Client: The target is a Fido domain-containing protein, with this sequence: MIIRLTCEAVIAINESVTGPDHGLDSRDLLESAVGEPFQTWGGDDFHPTLVEKAAVLLRGIASNHPFRDGNKRTSWLSCVNFLALNESPLDRAKIDPILAGHMVLNVVKGEISYQDVAVWLAEHLQ

The starting minibinder is: MSAEEEFLKIMRKLKKMSNEEAVEFMKKEFPEYAKKIDEAAEYVRKKKGKVSEKELKEMLLQLLSVIYGKYLVEYYKPILEELGD

Backbone model:
Amino acid sequence: MIIRLTCEAVIAINESVTGPDHGLDSRDLLESAVGEPFQTWGGDDFHPTLVEKAAVLLRGIASNHPFRDGNKRTSWLSCVNFLALNESPLDRAKIDPILAGHMVLNVVKGEISYQDVAVWLAEHLQ
Amino acid sequence: MSAEEEFLKIMRKLKKMSNEEAVEFMKKEFPEYAKKIDEAAEYVRKKKGKVSEKELKEMLLQLLSVIYGKYLVEYYKPILEELGD
């Protein structure tokens, strides 16, 4: 069974990157981003694999912009945290920070798909 | 030991513990969070209907995720700097 991050956990992550002046602009947008990985169609998972769920989570937070600030940083840390909670942590040693930053920006811009992000995540697991 | 390795080690221990053991373990490991841990345990105990050991364990795992998130900021700092926002 896959363990979800709660909206409250994501809010706490955003506070960690933005400090005491953090702001949640839209709880509805946050709920949408946190819920999307677990959407079903007729009882079947829309995003069946762990890395697909993580990729959808990352894109959703970064693209929906639920926070006043730190949406991309929060999306990254939420994705990392979600994978670690489900015993599939990323291997930091495999990750080039510049390329990781480009990957997040490109999925937000629509230049790569969330499936491309999922492949990237799978390649960077421990 | 990386922050992720420490998180995984603690998480696996929590999954094997009873709720009573998990509360005491978390308070010992993270004494600065003892009040929040006690609040989570009290919240679950007060819930009407069937008390779920799974629910308290999930709340403790979420708290661990929040605690771990603070360490992740430093661990992933170069990536966070690239993202900037």

All structures and binding outcomes here are computed predictions, not measurements.

The first step is E to T at position 82, in the binder's fourth helix. What happens?

Consultant: Predicted affinity is about the same, so the starting design remains the current lead. Binder E82 rests against target I98, whereas threonine only grazes target P97, I98 and G101. The glutamate's contact seems to contribute little.

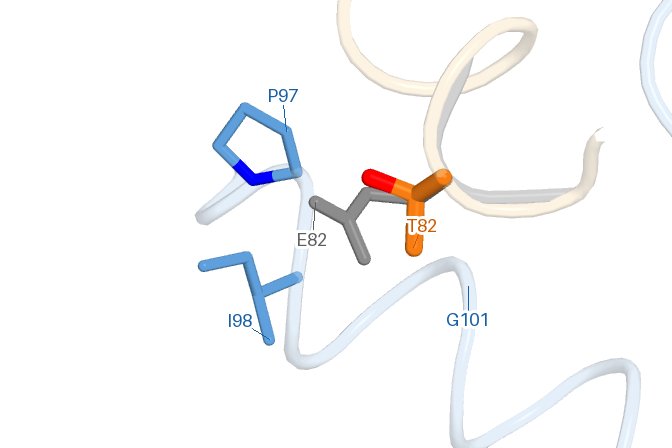
E to T at position 82, with the old side chain in gray, the new one in orange, and target P97, I98 and G101 in blue. In every panel, a dashed line is a polar contact in that particular model; the description keeps to bonds found in a majority of the models.

Client: What about its neighbour, with L to D at position 83?

Consultant: That underperforms in silico and is dropped. The leucine nestles among target K72, R73, W76, G101 and V104, while aspartate keeps only R73. A short, charged side chain probably cannot replace that broad nonpolar contact, even with positive residues nearby.

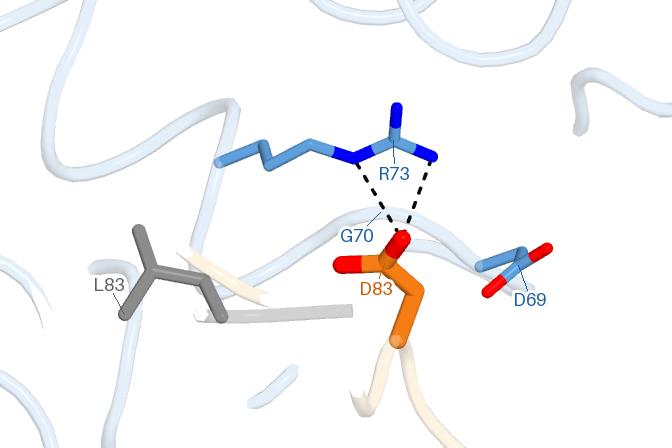
L to D at position 83, with the old binder laid onto the new pose, near target D69, G70 and R73.

Client: And L to F at position 61, earlier in that helix?

Consultant: By the model, binding is about as likely as before, so leucine stays. It only brushes target I3 and L85. The larger phenylalanine ring settles against I3, but brings no evident benefit.

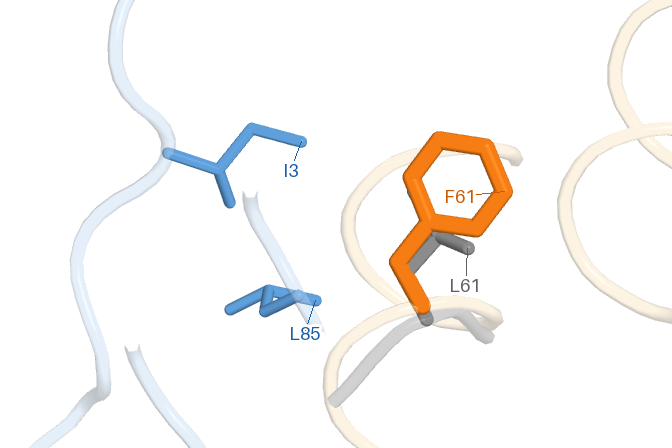
L to F at position 61, beside target I3 and L85.

Client: How does Q to N at position 62 fare?

Consultant: It outperforms the starting design in silico and becomes the current lead. Both amides hydrogen-bond to the backbone of target R4 and T6. Glutamine lies against T6 alone, while asparagine, one carbon shorter, also meets target L5 and A9. Elsewhere, binder E58 gains a hydrogen bond to the backbone of target R4, and the backbone of binder Y75 gains one to target R92. The shorter side chain may let the helix seat more snugly.

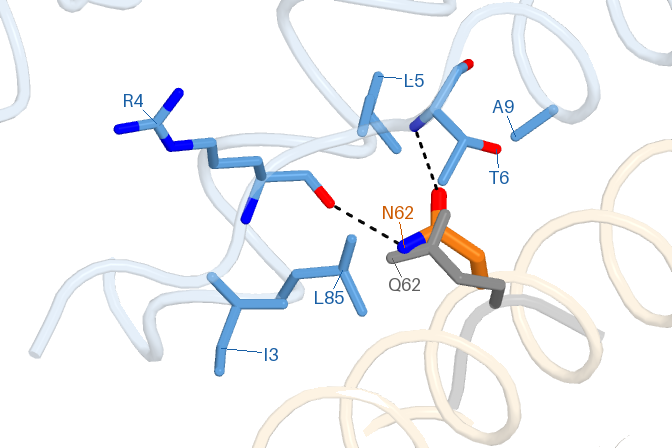
Q to N at position 62, among target I3, R4, L5, T6, A9 and L85.

Client: With that carried forward, what does D to H at position 85 do, in the binder's terminal loop?

Consultant: Predicted affinity holds level, and the substitution is not kept. The aspartate hydrogen-bonds to the backbone of target N71, K72 and R73 and forms a salt bridge with R73. Histidine merely skims K72. The contacts don't explain why losing so much costs so little.

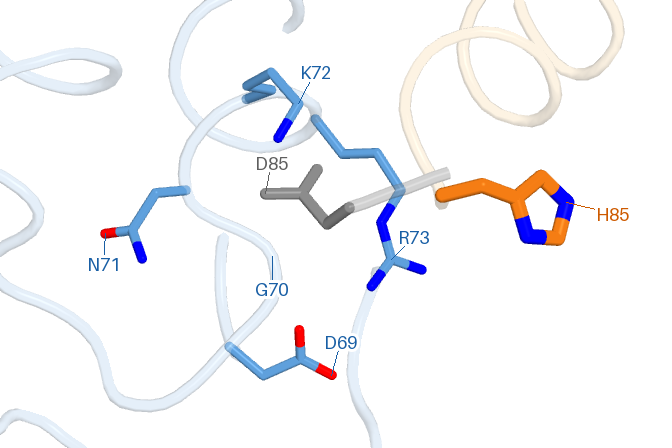
D to H at position 85, alongside target D69, G70, N71, K72 and R73.

Client: What follows from N to A at position 62?

Consultant: The design is less likely to bind, by the model, so asparagine stays. Alanine cannot make the side-chain hydrogen bonds to target R4 and T6, and retains only a faint contact with T6. Binder E58 also loses its bond to target R4. A lone methyl group is probably too small for this space.

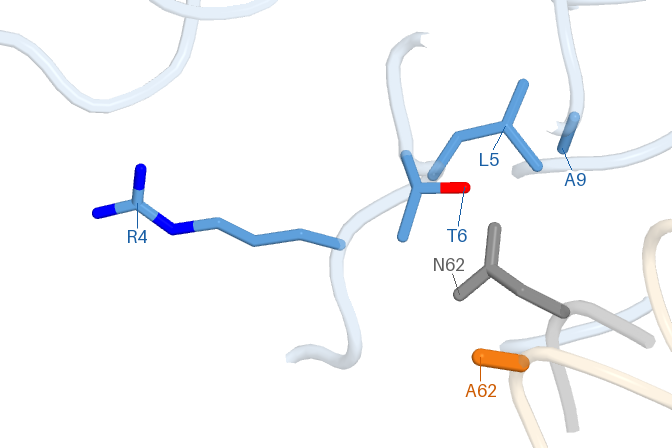
N to A at position 62, facing target R4, L5, T6 and A9.

Client: In the binder's first helix, how about E to D at position 4?

Consultant: It performs on a par with the current lead in silico and is set aside. Glutamate hydrogen-bonds to target Q126, while the shorter aspartate makes no lasting contact with the target. That bond appears dispensable.

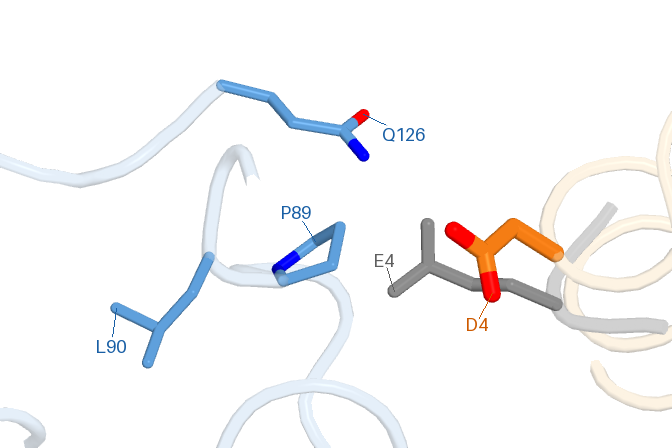
E to D at position 4, with target P89, L90 and Q126.

Client: Back in the fourth helix, what comes of G to T at position 69?

Consultant: Predicted affinity is higher, and this becomes the current lead, carrying both N62 and T69. Glycine has no side chain and scarcely reaches target S16. Threonine sits against target I13 and hydrogen-bonds to target N81. Its methyl and hydroxyl groups plausibly suit this partly nonpolar, partly polar spot, and replacing glycine may also steady the helix. Further away, binder M11 gains contact with target L85, and binder D85 forms a backbone hydrogen bond with target G70.

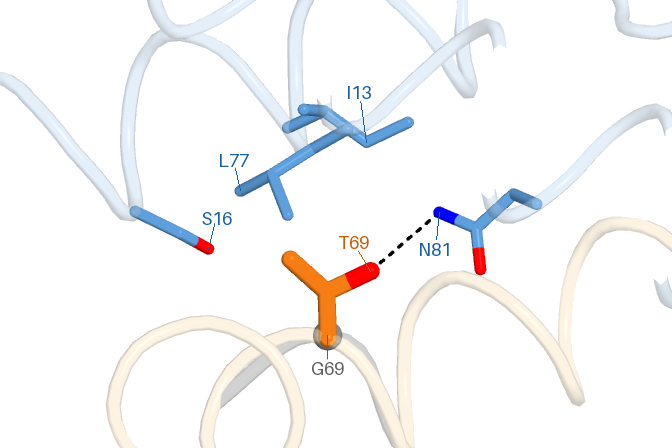
G to T at position 69, near target I13, S16, L77 and N81.

Client: One helical turn along, what about V to I at position 73?

Consultant: The model finds no real difference, so valine remains. Isoleucine keeps the contact with target S16 and adds target V17 and L77, but binder Y76 loses its own contact with L77 and binder D85 loses backbone hydrogen bonds. The gains and losses may cancel.

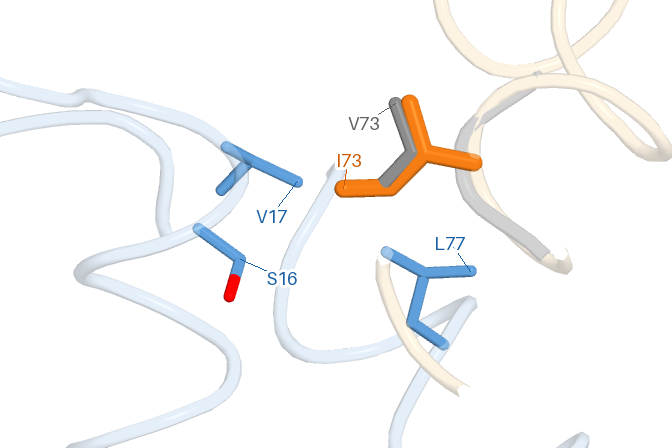
V to I at position 73, beside target S16, V17 and L77.

Client: How does N to V at position 62 compare?

Consultant: It is about as likely to bind, by the model, and the current lead keeps asparagine. Valine gives up the hydrogen bonds to target R4 and T6, making light contact with target I3, R4, L5, T6, A9 and L85. Binder E58 loses its hold on target R4 as well. Those bonds therefore look replaceable, and occupying the space with a medium-sized side chain may matter more.

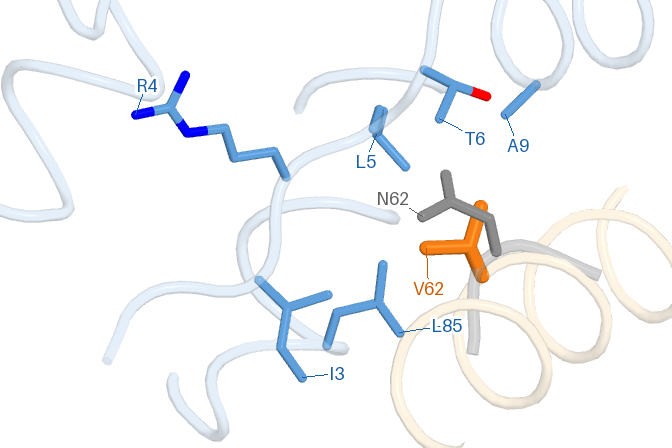
N to V at position 62, among target I3, R4, L5, T6, A9 and L85.

Client: And N to A at position 62 again, now that the binder has T69?

Consultant: It underperforms by a wide margin in silico and is rejected. Alanine only grazes target T6 and A9, and the hydrogen bonds from binder positions 62 and 58 disappear. Valine loses those too, so the likelier cause is too little bulk. The contacts don't show why the penalty is larger in this design.

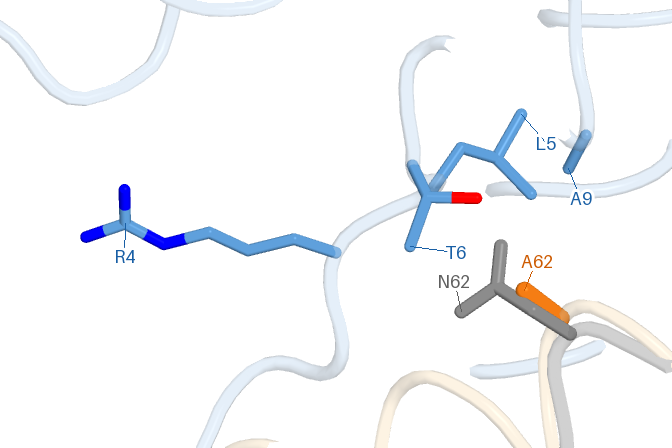
N to A at position 62, shown with target R4, L5, T6 and A9.

Client: What does M to S at position 11 do in the first helix?

Consultant: Predicted affinity hardly moves, and methionine is retained. It lies across target L85 and E87, whereas the small, polar serine just brushes L85. Binder L61 picks up contact with target L85, which might compensate.

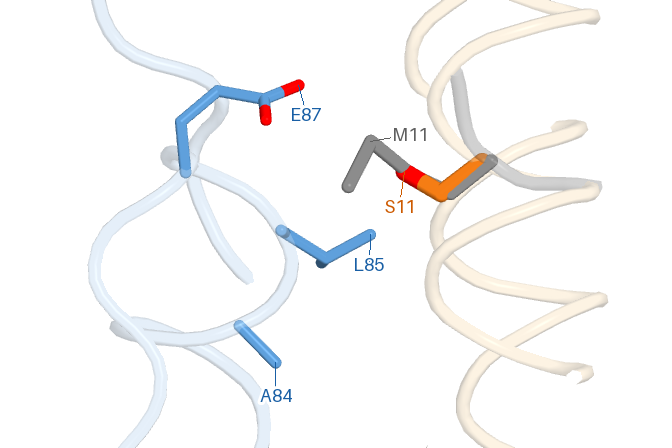
M to S at position 11, near target A84, L85 and E87.

Client: How about E to W at position 82?

Consultant: This step ties with the current lead in silico and is not carried forward. Glutamate leans on target P97 and I98, while tryptophan reaches target G101, H102 and L105 instead. Binder I79 loses contact with target I95, and binder L83 with target W76. With threonine also neutral, this position seems tolerant of both size and charge.

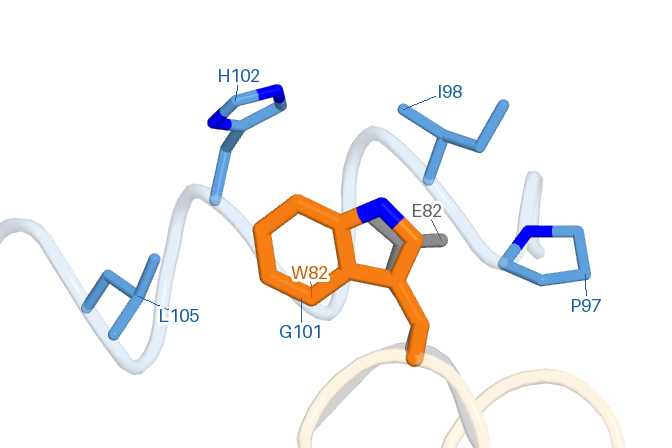
E to W at position 82, with target P97, I98, G101, H102 and L105.

Client: And L to M at position 83?

Consultant: The modelled likelihood of binding is much the same, so leucine stays. Methionine meets the same target residues: K72, R73, W76, G101 and V104. Set beside the aspartate result, this suggests that the pocket needs a sizeable nonpolar side chain but is flexible about its shape.

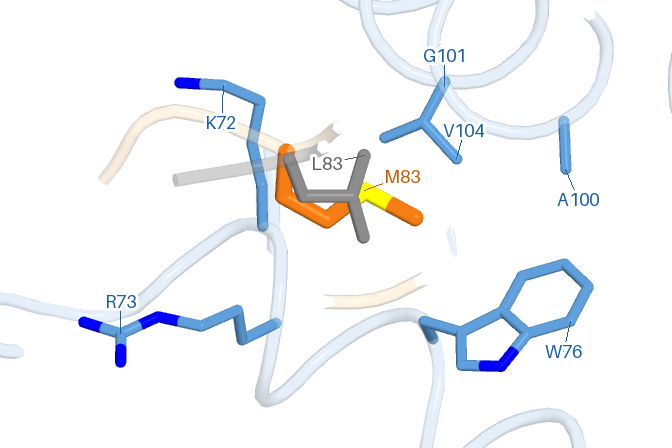
L to M at position 83, among target K72, R73, W76, A100, G101 and V104.

Client: What happens with L to E at position 72, also in the fourth helix?

Consultant: Predicted affinity is essentially unchanged, as is the current lead. Both side chains only skirt target L77, V80 and N81. The position probably lies at the rim of the interface, where a charge can remain in water.

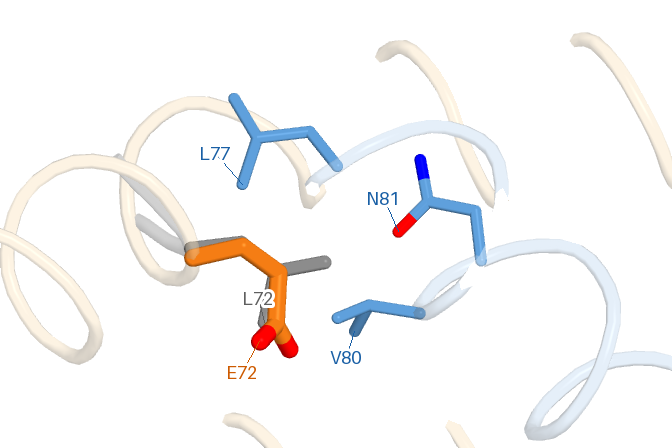
L to E at position 72, beside target L77, V80 and N81.

Client: A turn further on, what about Y to S at position 76?

Consultant: Predicted affinity is lower, so tyrosine is kept. The binder's tyrosine spreads over target W76, L77, V80 and R92, while serine hardly reaches target W76 and L77. Binder L83 also loses contact with target W76. Since serine still offers a hydroxyl, the missing ring is the likely cause.

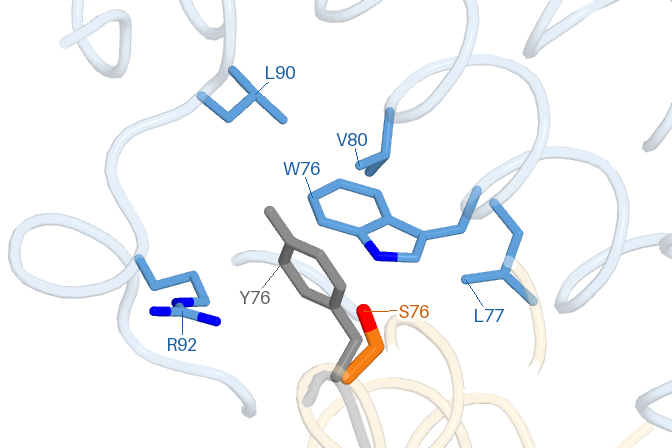
Y to S at binder position 76, facing target W76, L77, V80, L90 and R92.

Client: And Y to F at position 68, in the same helix?

Consultant: The two designs perform alike in silico, and the current lead stands. Neither ring makes a persistent contact with the target, so removing the hydroxyl presumably leaves the interface undisturbed.

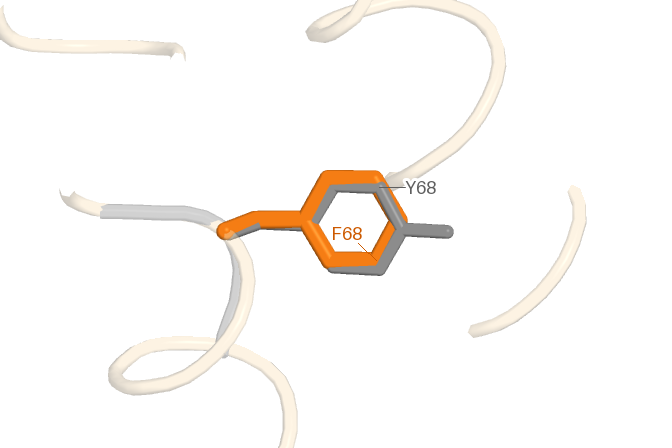
Y to F at position 68, with no target residue close enough to be drawn.

Client: Which design comes out best overall?

Consultant: The one combining Q to N at position 62 with G to T at position 69. It far outperforms the starting design in silico, and its interface is predicted with confidence. Its sequence is: MSAEEEFLKIMRKLKKMSNEEAVEFMKKEFPEYAKKIDEAAEYVRKKKGKVSEKELKEMLLNLLSVIYTKYLVEYYKPILEELGD

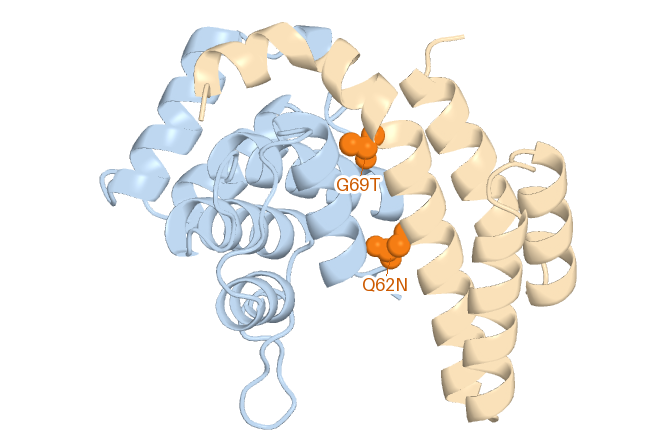
The whole final complex, with the target in pale blue, the binder in pale orange, and the substituted binder side chains N62 and T69 as orange spheres.

Client: So what does this target want from a binder?

Consultant: The predictions favor a long helix that fits closely at binder positions 62, 69, 76 and 83. At 62, they favor a medium-sized side chain against target R4, L5, T6 and A9: asparagine does better than glutamine, and valine does about as well as asparagine. At 69, they prefer threonine to glycine, probably because it serves both nonpolar I13 and polar N81 on the target. At 76, they favor tyrosine's broad ring over target W76, L77 and V80, and at 83, leucine or methionine in the pocket by target W76 and V104.

The binder's first helix adds contacts around target A84, L85 and P89, plus salt bridges from binder R12 and K15 to target E87, though no step tests those bridges. The substitutions tried at binder positions 4, 11, 61, 68, 72, 73, 82 and 85 leave predicted affinity about level, so a contact gained or lost is not enough to judge a design. What the predictions advise against is alanine at 62, serine at 76 and aspartate at 83, each of which puts a smaller or more polar side chain where a well-fitting one sits.